Researcher: The target is a bacterial zinc-binding dehydrogenase, with this sequence: MAASVKSLYKVPDDMDLEYAANIDPLSIALYTVNRSRFEPGDDVLIMGTGPQGLMAQLCAQAMGAGRVIIAGSGERLDLAVKLGAIGINYRDTNVVDAVHDLTGGLGVPRVLECAGTVQAIQQACLAAAKGGVVSMIGIPHADPSLPIKRMVLDEVELVGNRANPNTAQPAIAMLAEGRVDLKPLLSHRFPLSDFATALDIYEGRKDGAMKVAIKPN

The starting nanobody is: QVQLVETGGGLVQAGGSLRLSCVASGGTLIIIYMGWFRQAPGKERDFVAGINWGGGRTYYQDSVKGRFTISRDNAKNTVYLQMNSLKPEDTAVYYCKATQYDGRTRYIKGPVWGRGTLVTVSS

This is the structural model for those sequences.
Amino acid sequence: MAASVKSLYKVPDDMDLEYAANIDPLSIALYTVNRSRFEPGDDVLIMGTGPQGLMAQLCAQAMGAGRVIIAGSGERLDLAVKLGAIGINYRDTNVVDAVHDLTGGLGVPRVLECAGTVQAIQQACLAAAKGGVVSMIGIPHADPSLPIKRMVLDEVELVGNRANPNTAQPAIAMLAEGRVDLKPLLSHRFPLSDFATALDIYEGRKDGAMKVAIKPN
Amino acid sequence: QVQLVETGGGLVQAGGSLRLSCVASGGTLIIIYMGWFRQAPGKERDFVAGINWGGGRTYYQDSVKGRFTISRDNAKNTVYLQMNSLKPEDTAVYYCKATQYDGRTRYIKGPVWGRGTLVTVSS
Repeated sequence: MAASVKSLYKVPDDMDLEYAANIDPLSIALYTVNRSRFEPGDDVLIMGTGPQGLMAQLCAQAMGAGRVIIAGSGERLDLAVKLGAIGINYRDTNVVDAVHDLTGGLGVPRVLECAGTVQAIQQACLAAAKGGVVSMIGIPHADPSLPIKRMVLDEVELVGNRANPNTAQPAIAMLAEGRVDLKPLLSHRFPLSDFATALDIYEGRKDGAMKVAIKPN
Repeated sequence: QVQLVETGGGLVQAGGSLRLSCVASGGTLIIIYMGWFRQAPGKERDFVAGINWGGGRTYYQDSVKGRFTISRDNAKNTVYLQMNSLKPEDTAVYYCKATQYDGRTRYIKGPVWGRGTLVTVSS
């Protein structure tokens, strides 16, 4: 089978190839933030500390988030907290209660659902403030029962996401400018497959920039 | 580890008043929220009133608005619930709740619950 090049991105000549391999997942995370109608200064709740959740945290912070609150467990949650988030360990703390206690009962204006579980989606919808937006990239194995009455009365929006290359160039710019630093994520012993997508790495130059495509393993 | 001790419960006639106190003691973490919940026999624990510690914002269940007032004394790490115009349906065990924040680790910790104080409102 011939390797498929689905997207070509212009990257600076001096960008580390390991960082370039993560443009696609970083682009997805940035799109997830944008779909929440994020504004600088917004408090953000992130459900899940997988690669998408951690990259979404870095994107939100680079875009000028207020407080970044993240729910997860284990070493990935510890990393998120070390990088400046307020942590909620869902194994010992109810996420919705913690968010409400921290926010004086108001909830948060932006929730990024990156865990993809029925419970996380339900919690995201409950933790969102009046008029808040839940931006969902996680795909659950079953459709969740949603708190529809609350969402109607408090005008909570739930929006879906799908990978979109329109955020690739902004993601490249954030990496190149050092506004997002992926080193802590890569050195935390996450398997490369957790971050990189199955794309070919294609080393070439056009108009003074290297184009990269990541080959599936 | 913070400990919460509620006082002020008792028997009162309908229309009367009670003032509950909850003292937080021990522990080294920052309190970010304290509030009151109540549980009648055979029912779930219900939110009554809460106060955000940082900004002092208060909020109430609709059924107690105008009758109950939550307040705090930061120096004593104490929250109060002034309950006026009491009704028989206010009869319950009232529990104090606290949520904390560990500034060193940046984790939210909680909830911590008190043992409760019984309020009985007779007709």

Modeller: All the structures and binding effects discussed here are computed predictions; none is a measurement.

Researcher: Numbering each chain sequentially, what does p.Arg57Tyr do in the binder's CDR2?

Modeller: It is predicted to destabilize the complex. Arginine hydrogen-bonds to the backbone of target Gly104 and rests against Leu106 in the same loop. Tyrosine only packs against Gly104, probably a poor substitute for that long, flexible donor.

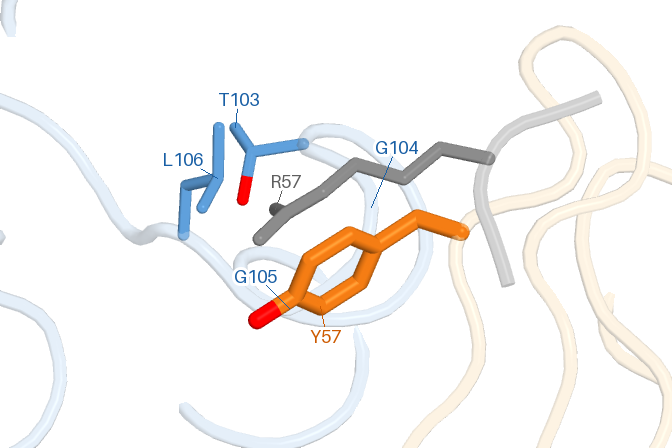
Binder p.Arg57Tyr beside target Thr103 to Leu106, with the old side chain gray, the new one orange and target residues blue. Each close-up shows one of several predicted models, with close polar atoms joined by dashes; only those that persist from model to model count as bonds in the text.

Researcher: And p.Tyr33Glu, in CDR1?

Modeller: The prediction is strong destabilization, with no reliable binding arrangement. Tyrosine lies against Asp101 on a target helix, so glutamate would plausibly set one negative charge against another.

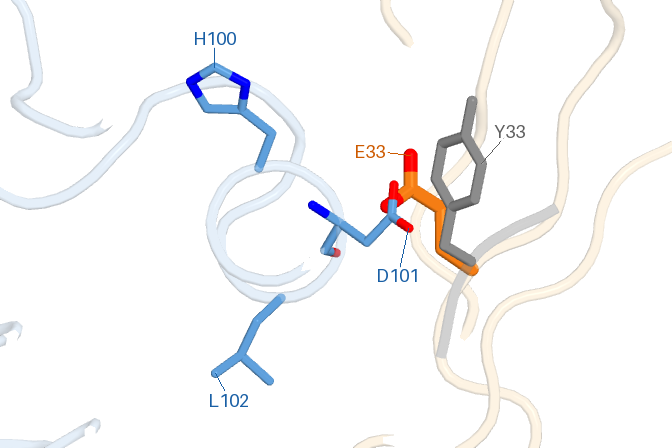
Binder p.Tyr33Glu near target His100, Asp101 and Leu102.

Researcher: What about p.Lys97Gly, at the base of CDR3?

Modeller: This is predicted to destabilize the complex greatly, leaving the binder's placement uncertain. Lysine forms a salt bridge with target Asp101, and glycine has no side chain to balance that charge.

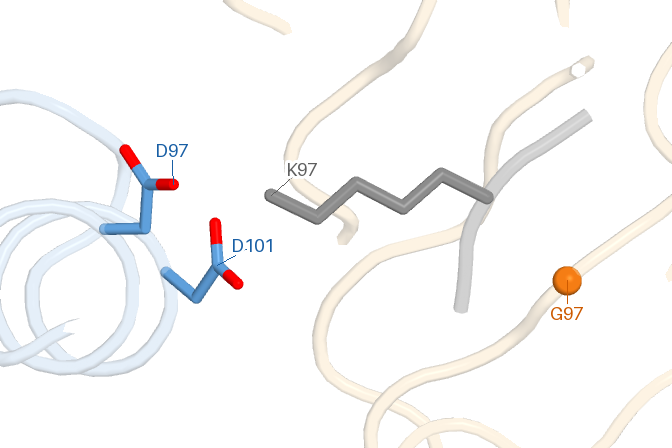
Binder p.Lys97Gly with target Asp97 and Asp101.

Researcher: How does p.Gly110Thr fare, further along CDR3?

Modeller: It is predicted to stabilize the complex substantially and enters the working design. Glycine's backbone hydrogen-bonds to Thr93 in a target loop. Threonine bonds to Thr93 and also to the side chain and backbone of target Asp92. The added contact and a less flexible CDR3 may both help.

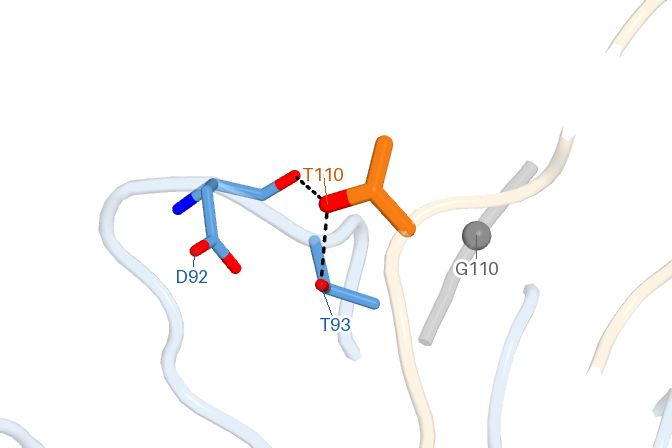
Binder p.Gly110Thr beside target Asp92 and Thr93.

Researcher: What follows from p.Tyr107Phe, also in CDR3?

Modeller: Predicted stability is about the same, so tyrosine stays. Phenylalanine preserves the packing against target Leu77, Val81 and Gly87 but gives up the hydrogen bonds to target Asp78, which apparently contribute little.

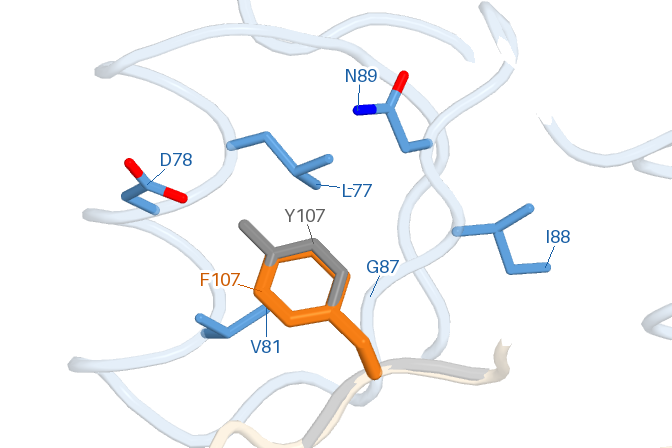
Binder p.Tyr107Phe among target Leu77, Asp78, Val81 and Gly87.

Researcher: And the same exchange elsewhere in CDR3, p.Tyr101Phe?

Modeller: That step is predicted to stabilize the complex, and Phe101 joins Thr110 in the working design. Either ring packs against Ile86 on a target strand, so the contacts don't explain the gain. Perhaps this nonpolar neighbour favors a ring without a hydroxyl.

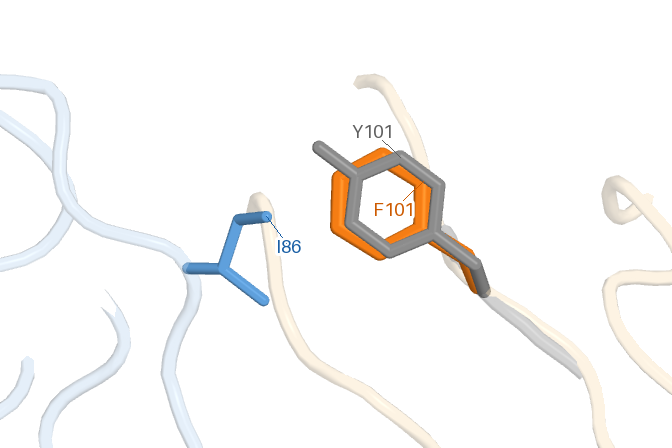
Binder p.Tyr101Phe beside target Ile86.

Researcher: What does p.Asn52Leu do in CDR2?

Modeller: It sharply destabilizes the modelled complex, and no dependable pose emerges. Asparagine hydrogen-bonds to the backbone of target Asp101 and Leu102 and touches Gly104, where the helix gives way to a loop. Leucine is similar in size, but its side chain cannot supply those bonds.

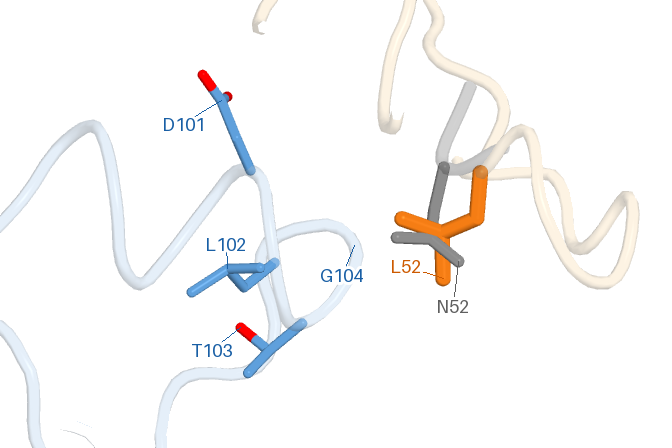
Binder p.Asn52Leu near target Asp101 to Gly104.

Researcher: How does p.Arg57Tyr behave in the current working design?

Modeller: Here it is predicted to destabilize the complex severely. Tyrosine packs against both Gly104 and Leu106 of the target this time, yet again lacks arginine's bond to the Gly104 backbone. Packing alone seems insufficient.

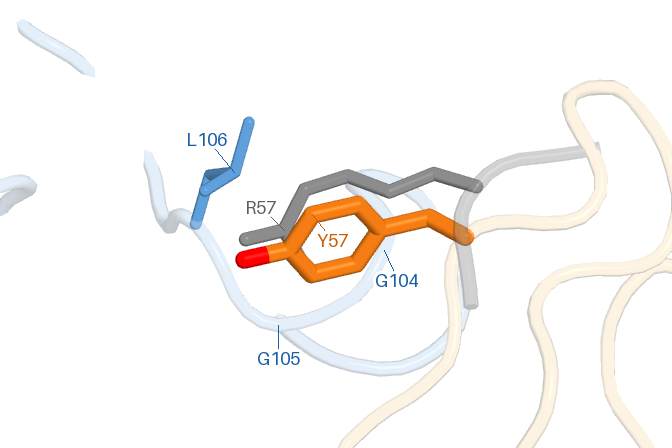
Binder p.Arg57Tyr with target Gly104, Gly105 and Leu106.

Researcher: What about p.Thr99Asn in CDR3?

Modeller: A large loss of stability is predicted, without a trustworthy pose. Threonine both hydrogen-bonds to and packs against target Asp101. Asparagine is also polar, but its longer, differently shaped side chain may not fit that geometry.

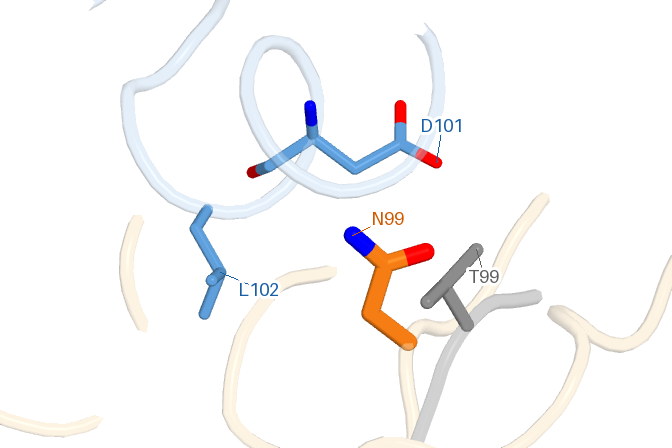
Binder p.Thr99Asn near target Asp101 and Leu102.

Researcher: And p.Thr110Pro?

Modeller: Proline is predicted to stabilize the complex further, replacing threonine in the working design. Hydrogen bonds to target Thr93 and the backbone of target Asp92 give way to packing against Asp92. The progression from glycine through threonine to proline suggests that restraining CDR3 while touching this loop matters more than hydrogen bonding.

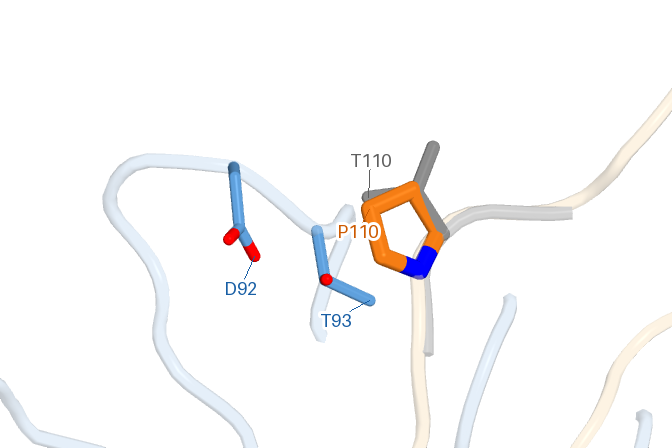
Binder p.Thr110Pro beside target Asp92 and Thr93.

Researcher: What happens with p.Asn52Phe?

Modeller: The complex is predicted to become less stable. The ring packs against target Asp101, Gly104 and Gly105, but asparagine's bonds to the target backbone vanish. Binder Ile32 gains contact with target Asp101, while binder Lys97 loses its salt bridge and binder Tyr59 leaves the two glycines. Together with leucine's result, this suggests the site needs a hydrogen-bond donor.

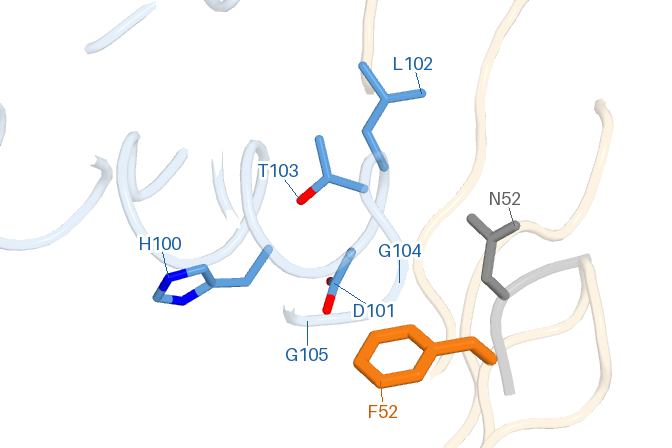
Binder p.Asn52Phe beside target His100 to Gly105.

Researcher: How about p.Ile108Val in CDR3?

Modeller: This mutation is predicted to destabilize the complex. Isoleucine nestles between the target's strand (Ile86, Ile88) and helix (Ala98, Leu102), with a backbone-to-backbone hydrogen bond to target Gly87. Valine keeps that bond but no longer reaches Ile86 or Ala98, probably underfilling the hydrophobic site. Binder Asn52 also loses its bond to target Leu102.

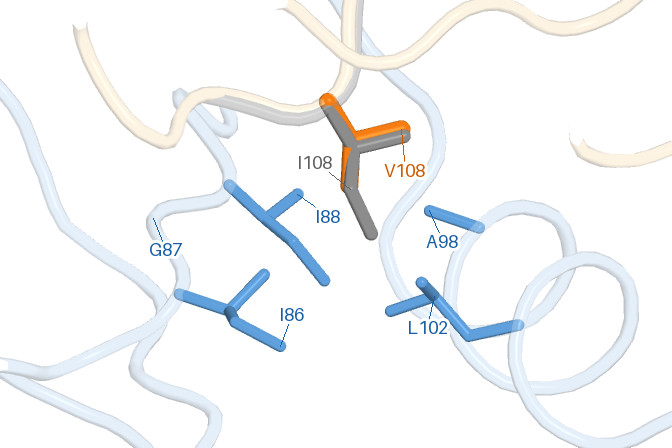
Binder p.Ile108Val among target Ile86, Gly87, Ile88, Ala98 and Leu102.

Researcher: And p.Arg106Tyr, in the same loop?

Modeller: Predicted stability falls. The backbone pairing with target Gly87 survives, but arginine's hydrogen bonds to the backbone of target Gly84 and Ala85 are gone. As at binder position 57, arginine seems better able to reach exposed carbonyls.

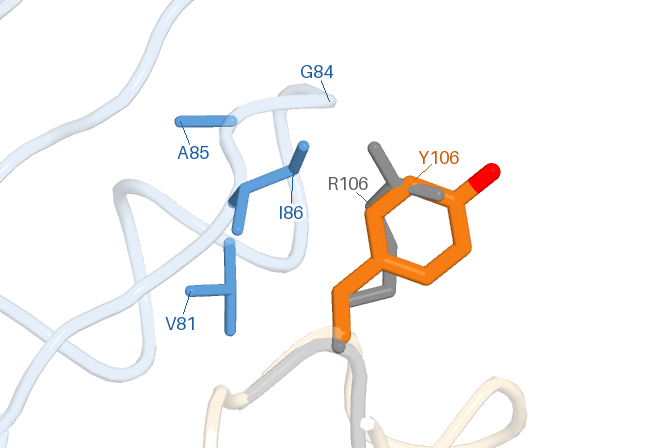
Binder p.Arg106Tyr near target Val81, Gly84, Ala85 and Ile86.

Researcher: What does p.Ile108Leu do?

Modeller: It is predicted to destabilize the complex heavily. Leucine touches the same four hydrophobic target residues and retains the bond to target Gly87, so the contacts don't account for this. Isoleucine's branching near the backbone may better suit the site's shape or the strand-like pairing.

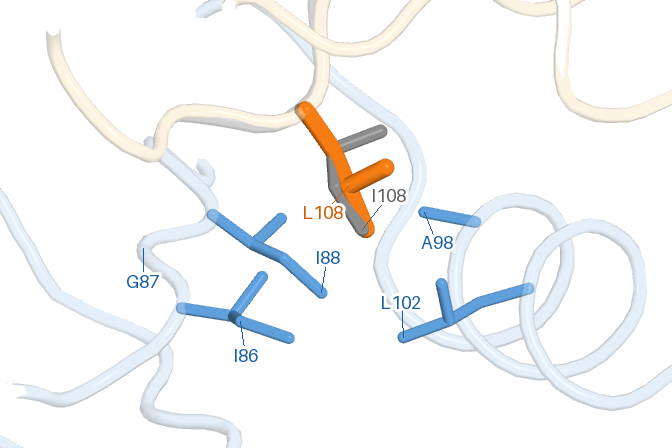
Binder p.Ile108Leu among target Ile86, Gly87, Ile88, Ala98 and Leu102.

Researcher: What about p.Arg57Pro?

Modeller: Marked destabilization is predicted. Proline only grazes target Gly104, losing the hydrogen bond there and the packing against target Leu106. The bond from binder Asn52 to target Leu102 also disappears. Like tyrosine, proline apparently cannot stand in for arginine's donor, and it may also distort CDR2.

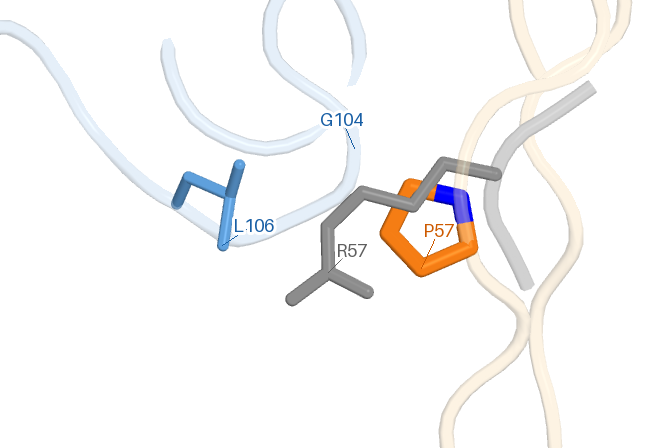
Binder p.Arg57Pro with target Gly104 and Leu106.

Researcher: And p.Ile108Gln?

Modeller: Glutamine is predicted to destabilize the complex greatly, and the binder has no convincing placement. A polar amide is probably ill suited to the space isoleucine fills among target Ile86, Ile88, Ala98 and Leu102.

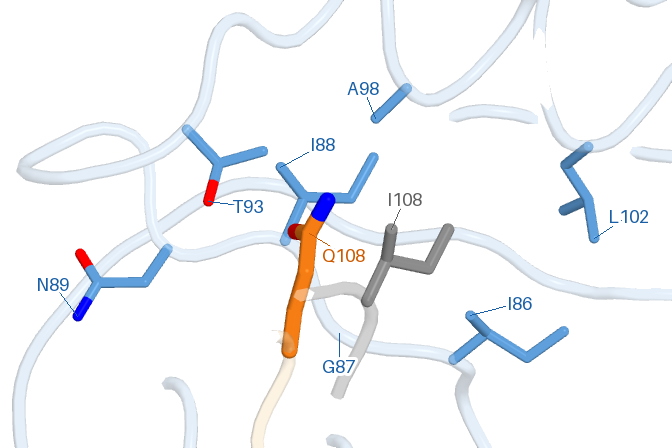
Binder p.Ile108Gln, laid onto the earlier design's pose, near target Ile86, Ile88, Ala98 and Leu102.

Researcher: How does p.Tyr107His fare?

Modeller: Stability is predicted to be essentially unchanged, and tyrosine is kept. Histidine still packs against target Leu77 and Gly87, but loses target Val81 and the bonds to Asp78. Binder Arg106 picks up the Val81 contact, while binder Phe101 loses target Ile86. As with phenylalanine, a ring against Leu77 and Gly87 seems enough.

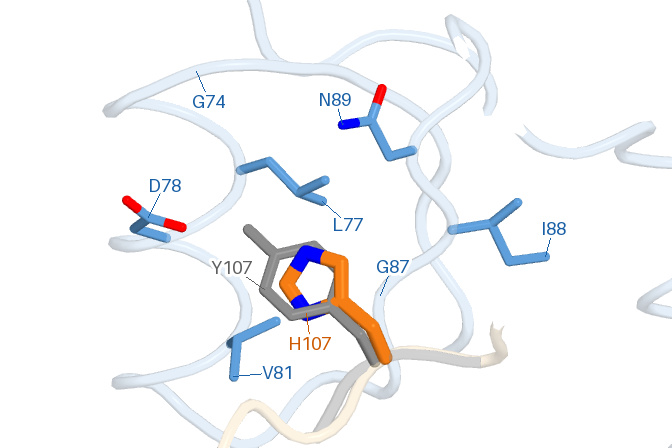
Binder p.Tyr107His among target Leu77, Asp78, Val81 and Gly87.

Researcher: Which design is best overall?

Modeller: The one carrying p.Tyr101Phe and p.Gly110Pro. It is predicted to form a much more stable complex than the starting nanobody, with a confidently modelled interface.

Its sequence is: QVQLVETGGGLVQAGGSLRLSCVASGGTLIIIYMGWFRQAPGKERDFVAGINWGGGRTYYQDSVKGRFTISRDNAKNTVYLQMNSLKPEDTAVYYCKATQFDGRTRYIKPPVWGRGTLVTVSS

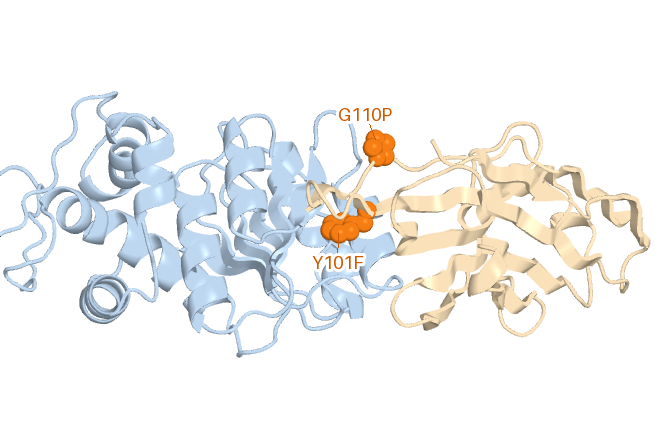
The final complex, with the target pale blue, the binder pale orange and side chains that differ from the start as orange spheres.

Researcher: What does this target want from a binder?

Modeller: Around target Asp101, the predictions favor the binder's positively charged Lys97, small hydroxyl-bearing Thr99 and aromatic Tyr33. They also favor hydrogen-bond donors for the target's exposed backbone: binder Asn52 for Asp101 and Leu102, Arg57 for Gly104, and Arg106 for Gly84 and Ala85.

Along the target strand, they favor isoleucine specifically at binder position 108, with backbone pairing to target Gly87, and phenylalanine at binder 101 against target Ile86. Proline is the preferred residue at binder 110, beside target Asp92, while binder 107 accepts tyrosine, phenylalanine or histidine.

The predictions argue against putting a negative charge near target Asp101, removing its salt bridge, or trading donors for rings or nonpolar side chains. Even conservative swaps at binder positions 99 and 108 are disfavored.